A binder at this site had to cover exposed hydrophobic side chains on the target's loops while also accommodating the polar and charged groups on the helices beside them. Burying the former is generally favorable, whereas burying the latter costs them their hydrogen bonds to water. The target was the probable Fe(2+)-trafficking protein from Pseudomonadota, and the binder was a helical minibinder of 94 residues. All structures and binding effects here were computed, and would need confirming by experiment.

Target sequence: MSRTIFCTFLQREADGQDFQLYPGELGKRIYNEISKEAWAQWQHKQTMLINEKKLSMMNPEHRKLLEQEMVQFLFEGKDVHIEGYTPPEKQ

Starting binder: DLAVLKFIRLFIRMIESFLKDGGNPKDFIVEFELAFFLYAEENGLPSSEIVKEAYDEIQKLFNDEKIKKMSDKELRKLIRKLLKYFKKLKKKLQ

The predicted pose of the binder on its target:
Amino acid sequence: MSRTIFCTFLQREADGQDFQLYPGELGKRIYNEISKEAWAQWQHKQTMLINEKKLSMMNPEHRKLLEQEMVQFLFEGKDVHIEGYTPPEKQ
Amino acid sequence: DLAVLKFIRLFIRMIESFLKDGGNPKDFIVEFELAFFLYAEENGLPSSEIVKEAYDEIQKLFNDEKIKKMSDKELRKLIRKLLKYFKKLKKKLQ
């Protein structure tokens, strides 16, 4: 049985990850705030981005790009659908 | 040493979790490769001979052109091969 967390991406309670998959402080945030379900959605988006932009995991600049996209997707409402939620307008 | 063993154990756990829970194997391969690079850098391990050897094996198993043509079943078989490899590495370090 996995742990239950409040998922920032889904804006509801959901099953959390079993352990920290992503390293560092960002990884701790993901472990605490991002459900298995949300993580799977990001993983699919990440695969599509890699194929579309022809990214290489061996290129550290490409890894930084993916990290930026991940933060925007999971925490900042980019390309996310949350029923009844509208992010604040960016200036 | 202990840092390398901890590193190897993490990836064994990651693979076992995927095989247990299921999911998209192509997405998992991407996630695994990215995590391997990120954790190696975070822990100061890129110069370790065991880590270099493991990286080479990962690249051999997950050749991009081959992966594109594989079914999910074939990819899961490849991921199980990776698990066996990492378990052998763990045994060497113990």
């Amino acid at each position: 049985m996995s742990r239950t967390i409040f998922c920032t991406f889904l804006q509801r309670e959901a099953d959390g990850q079993d352990f920290q998959l992503y390293p560092g402080e960002l990884g701790k945030r993901i472990y605490n705030e991002i459900s298995k379900e949300a993580w799977a959605q990001w993983q699919h988006k990440q695969t599509m981005l890699i194929n579309e932009k022809k990214l290489s995991m061996m290129n550290p600049e490409h890894r930084k790009l993916l990290e930026q996209e991940m933060v925007q997707f999971l925490f900042e409402g980019k390309d996310v659908h949350i029923e009844g939620y509208t992010p604040p307008e960016k200036q | 040493d202990l840092a390398v063993l901890k590193f190897i154990r993490l990836f064994i756990r990651m693979i076992e979790s995927f095989l247990k829970d299921g999911g998209n194997p192509k997405d998992f391969i991407v996630e695994f490769e990215l995590a391997f690079f990120l954790y190696a850098e975070e822990n100061g391990l890129p110069s370790s001979e065991i880590v270099k050897e493991a990286y080479d094996e990962i690249q051999k198993l997950f050749n991009d052109e081959k992966i594109k043509k594989m079914s999910d079943k074939e990819l899961r078989k490849l991921i199980r091969k990776l698990l066996k490899y990492f378990k052998k590495l763990k045994k060497k370090l113990q």

Each design was made from the baseline, meaning the best binder up to that point, and compared with it.

The first design changed Glu31 to Leu and Leu34 to Ser, both in the binder's helix 2. Glu31 had hydrogen-bonded to target Trp39 and rested against Gln43, while Leu34 lay against target Met57 and Arg63. Predicted binding with the pair worsened sharply. Leu31 touched the same partners without the hydrogen bond, and Ser34 only grazed target Gln46 and Met57. Either the missing bond or the lost packing could have been responsible.

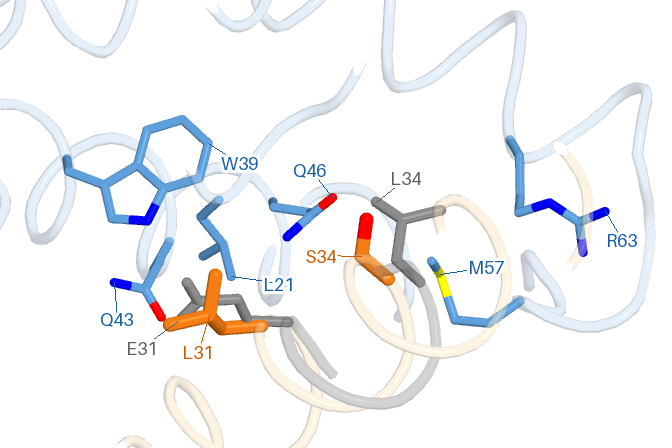
Glu31 to Leu and Leu34 to Ser, with old side chains in gray, new ones in orange, and target residues including Trp39, Gln43, Met57 and Arg63 in blue. Only one of the repeated predictions is pictured each time, with dashes for its possible hydrogen bonds; the description keeps to bonds found in a majority of the models.

Glu31 to Lys, on its own, reversed the charge of the residue bonded to target Trp39. It probably left the binder holding the target far less tightly, according to the prediction. Lysine still reached target Trp39 and Gln43, but its side chain cannot accept a hydrogen bond from the indole NH, and it formed no substitute, which likely explained the drop.

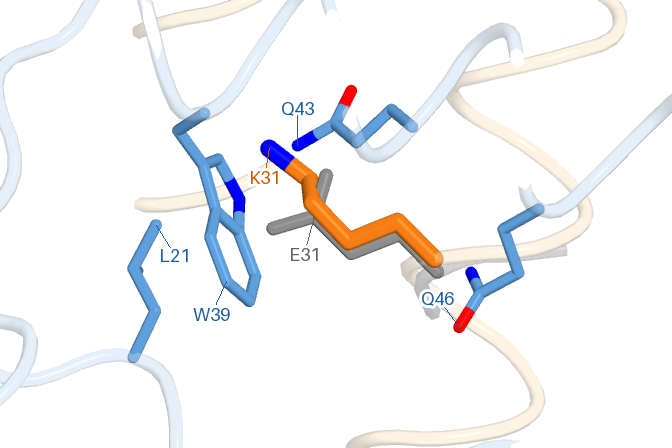
Glu31 to Lys, beside target Trp39, Gln43 and Gln46.

The next design combined Met14 to Phe in helix 1 with Glu41 to Tyr in helix 2. Met14 had touched target Leu21, and Glu41 had formed a salt bridge with target Arg63. Carrying both, the binder was expected to attach less firmly. Phe14 contacted target Phe19 and Leu21, and binder Leu10 and Ala35 also reached Leu21, but Tyr41 hardly met Arg63. Losing the salt bridge may have outweighed the added packing, or the ring at position 14 may itself have fitted poorly.

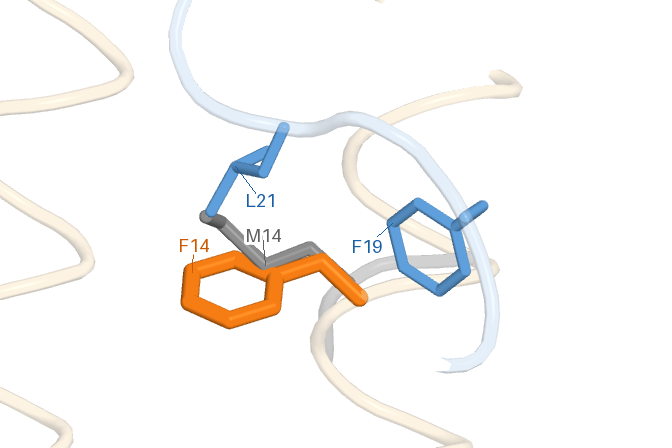
Met14 to Phe, with target Phe19 and Leu21.

Asp21 to Glu lengthened a helix 1 residue that formed a salt bridge with target Lys36 while sitting near the negative charge of target Asp18. Here, computed binding was essentially unaffected, and the baseline stayed as it was. Glutamate kept both the attraction and the repulsion, so the extra methylene apparently did little to their balance.

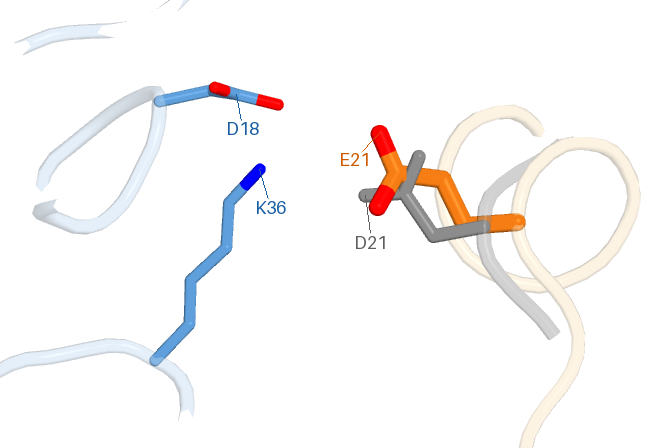
Asp21 to Glu, with target Asp18 and Lys36.

Val30 to Asn replaced a helix 2 residue that had leaned on target Gln46. Modelled binding with this mutation improved, and the design became the baseline. Asn30 hydrogen-bonded to target Thr47 and lay against Ile50, while binder Glu33 gained contact with target Met57. An amide probably suited this partly polar helix face because it could engage the threonine hydroxyl, as valine could not.

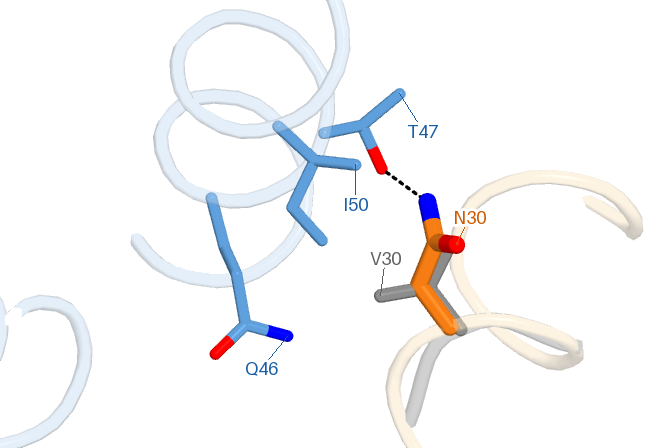
Val30 to Asn, near target Gln46, Thr47 and Ile50.

With Asn30 in place, Glu31 to Ser shortened the side chain that had bonded to target Trp39. The binder was predicted to hold on about as tightly, and Glu31 was retained. Serine gave up that bond but made new ones to target Gln43 and Gln46, suggesting that other polar partners could compensate and that the negative charge was dispensable.

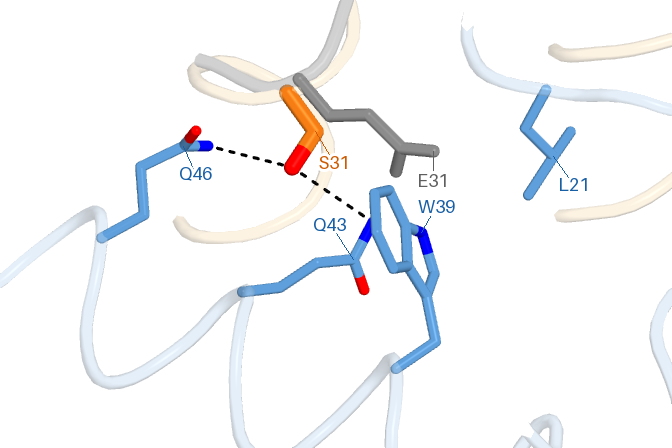
Glu31 to Ser, among target Trp39, Gln43 and Gln46.

Leu38 to Pro altered a helix 2 residue nestled against target Tyr22 and Pro23. With proline there, the binder was expected to attach far less firmly. Pro38 touched target Arg63 instead, binder Tyr39 lost its hydrogen bonds to the backbone of target Gln20 and Leu21, and binder Asp27 lost its packing against target His44. Proline lacks a backbone NH, so it may have distorted the helix as well as removing a hydrophobic contact.

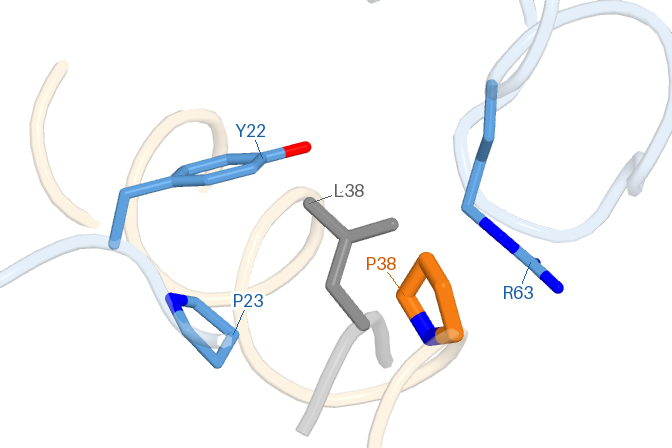
Leu38 to Pro, with target Tyr22, Pro23 and Arg63.

Met14 to Tyr changed a side chain that, in this baseline, only brushed target Phe19 and Leu21. Predicted binding suffered badly. Tyr14 settled against both and hydrogen-bonded to target Gln43, but binder Glu31 lost its bond to target Trp39, and binder Tyr39 its bond to the target's Leu21 backbone. A bulky ring here plausibly disturbed neighboring interactions, which would also fit the earlier design containing Phe14.

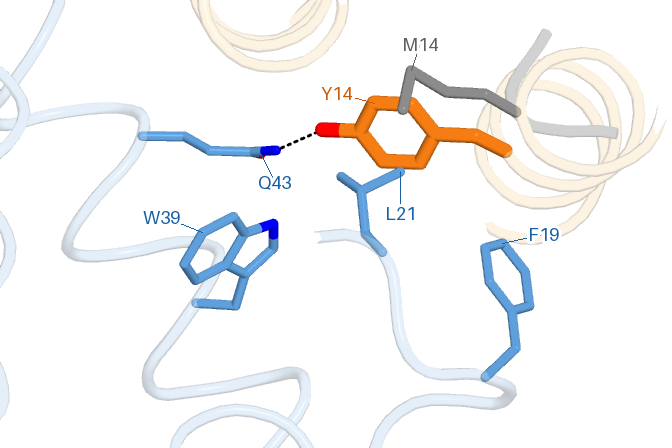
Met14 to Tyr, alongside target Phe19, Leu21, Trp39 and Gln43.

Asp27 to Glu extended a helix 2 residue that lay against target Gln43 and His44 and hydrogen-bonded to His44 and Thr47. Computed binding held about level, and the mutation was not carried forward. Glu27 touched all three and kept the bond to His44, although the bond to Thr47 went, as did binder Tyr39's bond to target Leu21. Either acid seemed able to serve here.

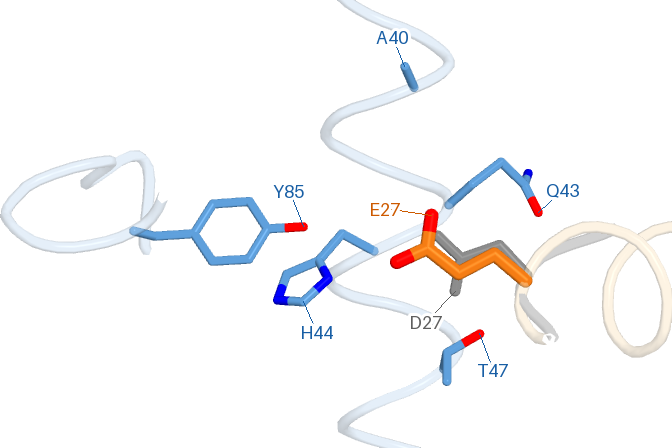
Asp27 to Glu, near target Gln43, His44 and Thr47.

Leu38 to Asn put a polar group of similar size where leucine had met target Tyr22 and Pro23. In the prediction, this left the binder gripping much less tightly. Asn38 made only glancing contact with them and with target Arg63. As with proline, binder Tyr39 lost its bonds to the target backbone and binder Asp27 its packing against target His44. The two rings probably needed a nonpolar partner, which may also have steadied the adjacent contacts.

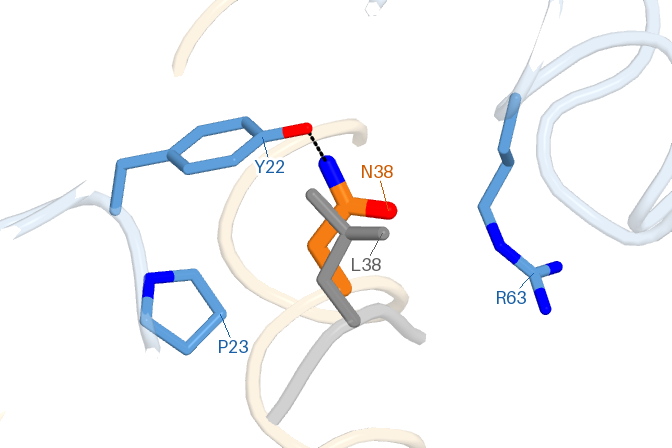
Leu38 to Asn, beside target Tyr22, Pro23 and Arg63.

Glu31 to Ile placed a branched hydrocarbon where glutamate had bonded to target Trp39 and touched Gln43. Carrying it, the binder was modelled as attaching less firmly. Ile31 contacted both but bonded to neither. Together with the lysine and serine results, this suggested that the position needed a hydrogen bond to the target and that filling the space was not enough.

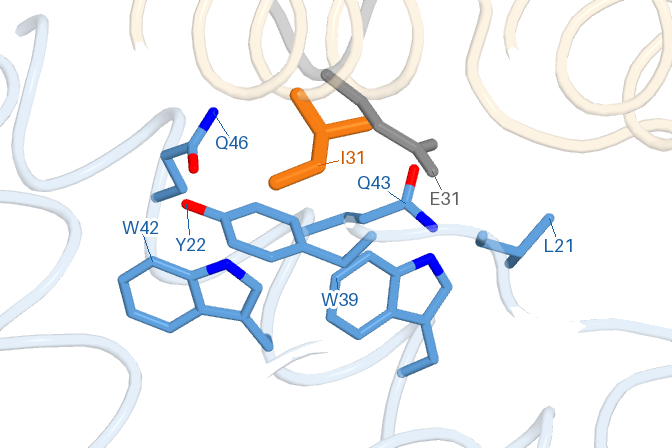
Glu31 to Ile, with target residues including Trp39, Trp42, Gln43 and Gln46.

Tyr39 to Trp enlarged the binder's helix 2 aromatic, which had lain across target Leu21, Tyr22 and Pro23 and bonded to the backbone of Gln20 and Leu21. Predicted binding improved, making this the new baseline. The binder's Trp39 kept only the bond to Leu21 but covered the whole stretch from Gln20 to Pro23. The broader ring likely buried more of the loop while still offering an NH to its backbone.

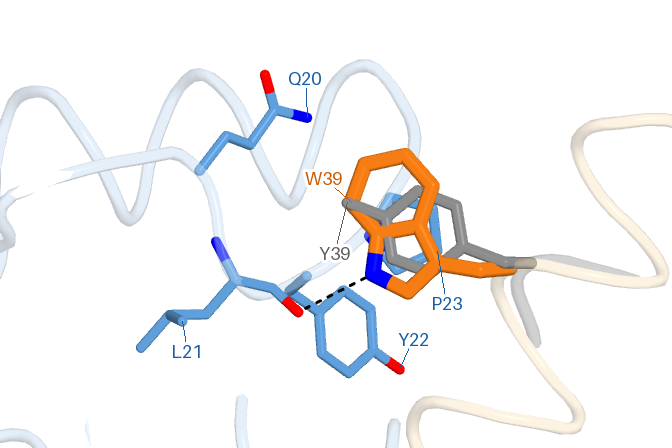
Binder Tyr39 to Trp, against target Gln20, Leu21, Tyr22 and Pro23.

On that baseline, Leu38 to Ala trimmed the side chain facing target Tyr22 and Pro23. Binding with alanine was computed to worsen. Ala38 still touched both rings, and contacts appeared elsewhere, including binder Leu34 with target Tyr22. A methyl group presumably preserved the nonpolar character while burying less surface than leucine had.

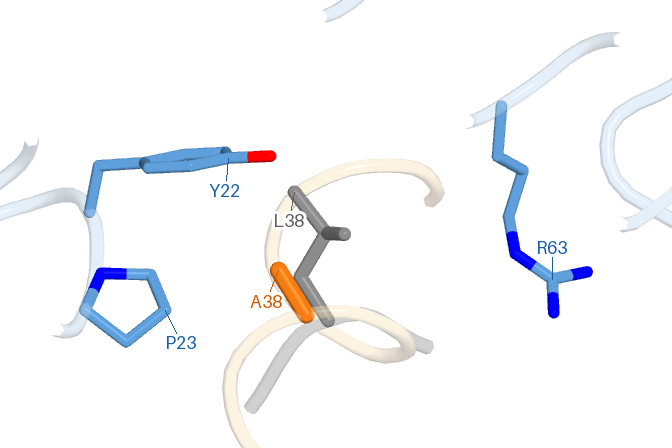
Leu38 to Ala, near target Tyr22, Pro23 and Arg63.

Another design paired Ser17 to Arg in helix 1 with Glu33 to Phe in helix 2. Ser17 had scarcely reached target Asp18 and Phe19, and Glu33 had rested on target Met57. Together the mutations were predicted to loosen the binder's hold. Arg17 lay against Phe19 without forming a salt bridge to Asp18, Phe33 stayed on Met57, and binder Trp39 lost contact with target Gln20. Binder Leu34 and Ala35 gained contact with target Tyr22, however, so no clear cause emerged, and neither mutation could be singled out.

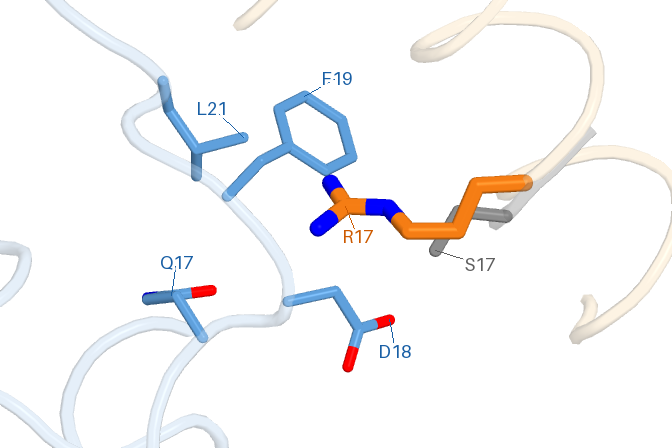
Ser17 to Arg, with target Gln17, Asp18, Phe19 and Leu21.

Glu33 to Gly and Glu42 to Gln removed two helix 2 acids that had touched target Met57 and Pro23, respectively. With both mutations, the binder was expected to attach less firmly. Gly33 had no consistent partner, Gln42 remained on Pro23, and binder Met14 and Phe62 picked up target Leu21 and Met57. Glycine may have destabilized the helix, or the lost charges may have mattered, but the design did not separate these effects.

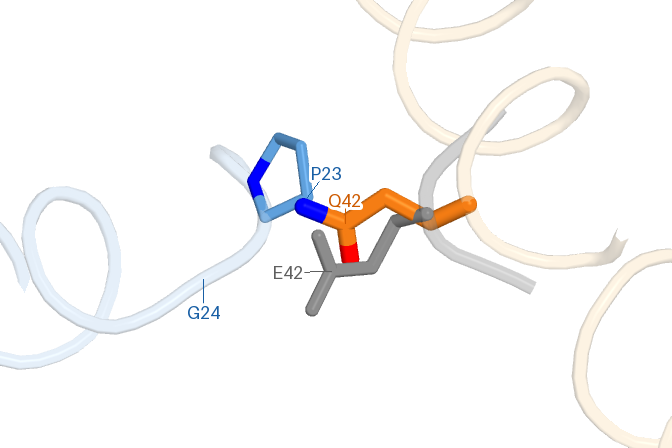
Glu42 to Gln, beside target Pro23 and Gly24.

Leu10 to His in helix 1 came with Phe37 to Met in helix 2. Leu10 had contacted target Phe19, and Phe37 had sat against target Met57, Met58 and Arg63. For this pair, modelled binding improved, and both were kept. His10 and Met37 had the same partners as their predecessors, so the contacts did not explain the gain. Flexible methionine might have fitted more closely, or histidine might have paired well with the Phe19 ring, but neither was tested alone.

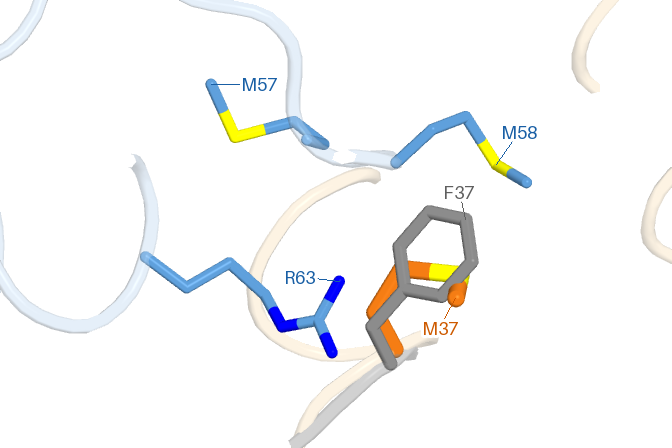
Phe37 to Met, with target Met57, Met58 and Arg63.

That design was the best overall, carrying Leu10 to His, Val30 to Asn, Phe37 to Met and Tyr39 to Trp. It was predicted to bind far better than the starting binder, and its interface was modelled with confidence.

Final binder: DLAVLKFIRHFIRMIESFLKDGGNPKDFINEFELAFMLWAEENGLPSSEIVKEAYDEIQKLFNDEKIKKMSDKELRKLIRKLLKYFKKLKKKLQ

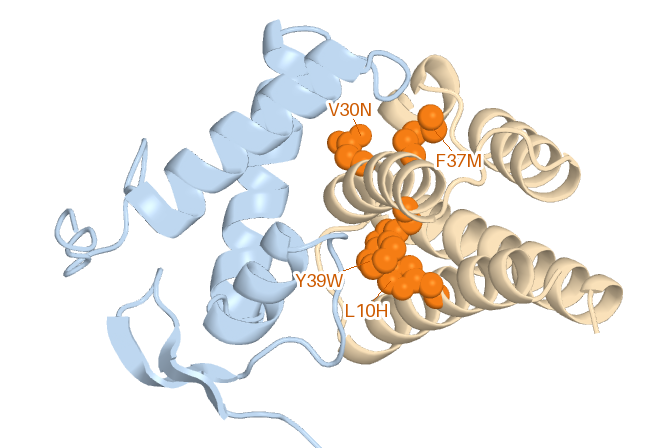
The whole final complex, with the target in pale blue, the binder in pale orange, and side chains that differ from the start as orange spheres.

Overall, the predictions favored a binder whose helix 2 matched nonpolar side chains to the target's loops. Against the target stretch from Gln20 to Pro23, that meant leucine at binder position 38 and a large aromatic with a hydrogen-bond donor at 39, preferably tryptophan. Binder Leu34 and Met37 covered the patch around target Met57 and Arg63, with binder Tyr55 on target Met58, while His10 and Arg13 from the binder's helix 1 met target Phe19.

Along the target's helical face, the predictions favored hydrogen-bonding side chains: either acid at binder position 27, asparagine at 30, and glutamate or serine at 31. The best design also retained salt bridges from binder Asp21 to target Lys36 and from binder Glu41 to target Arg63. The predictions disfavored lysine or a hydrocarbon at 31, proline, asparagine or alanine at 38, and tyrosine, possibly any aromatic ring, at 14. Ser34, Tyr41, Arg17, Gln42, and Phe or Gly at 33 appeared only in pairs predicted to bind worse, so the case against each was less certain.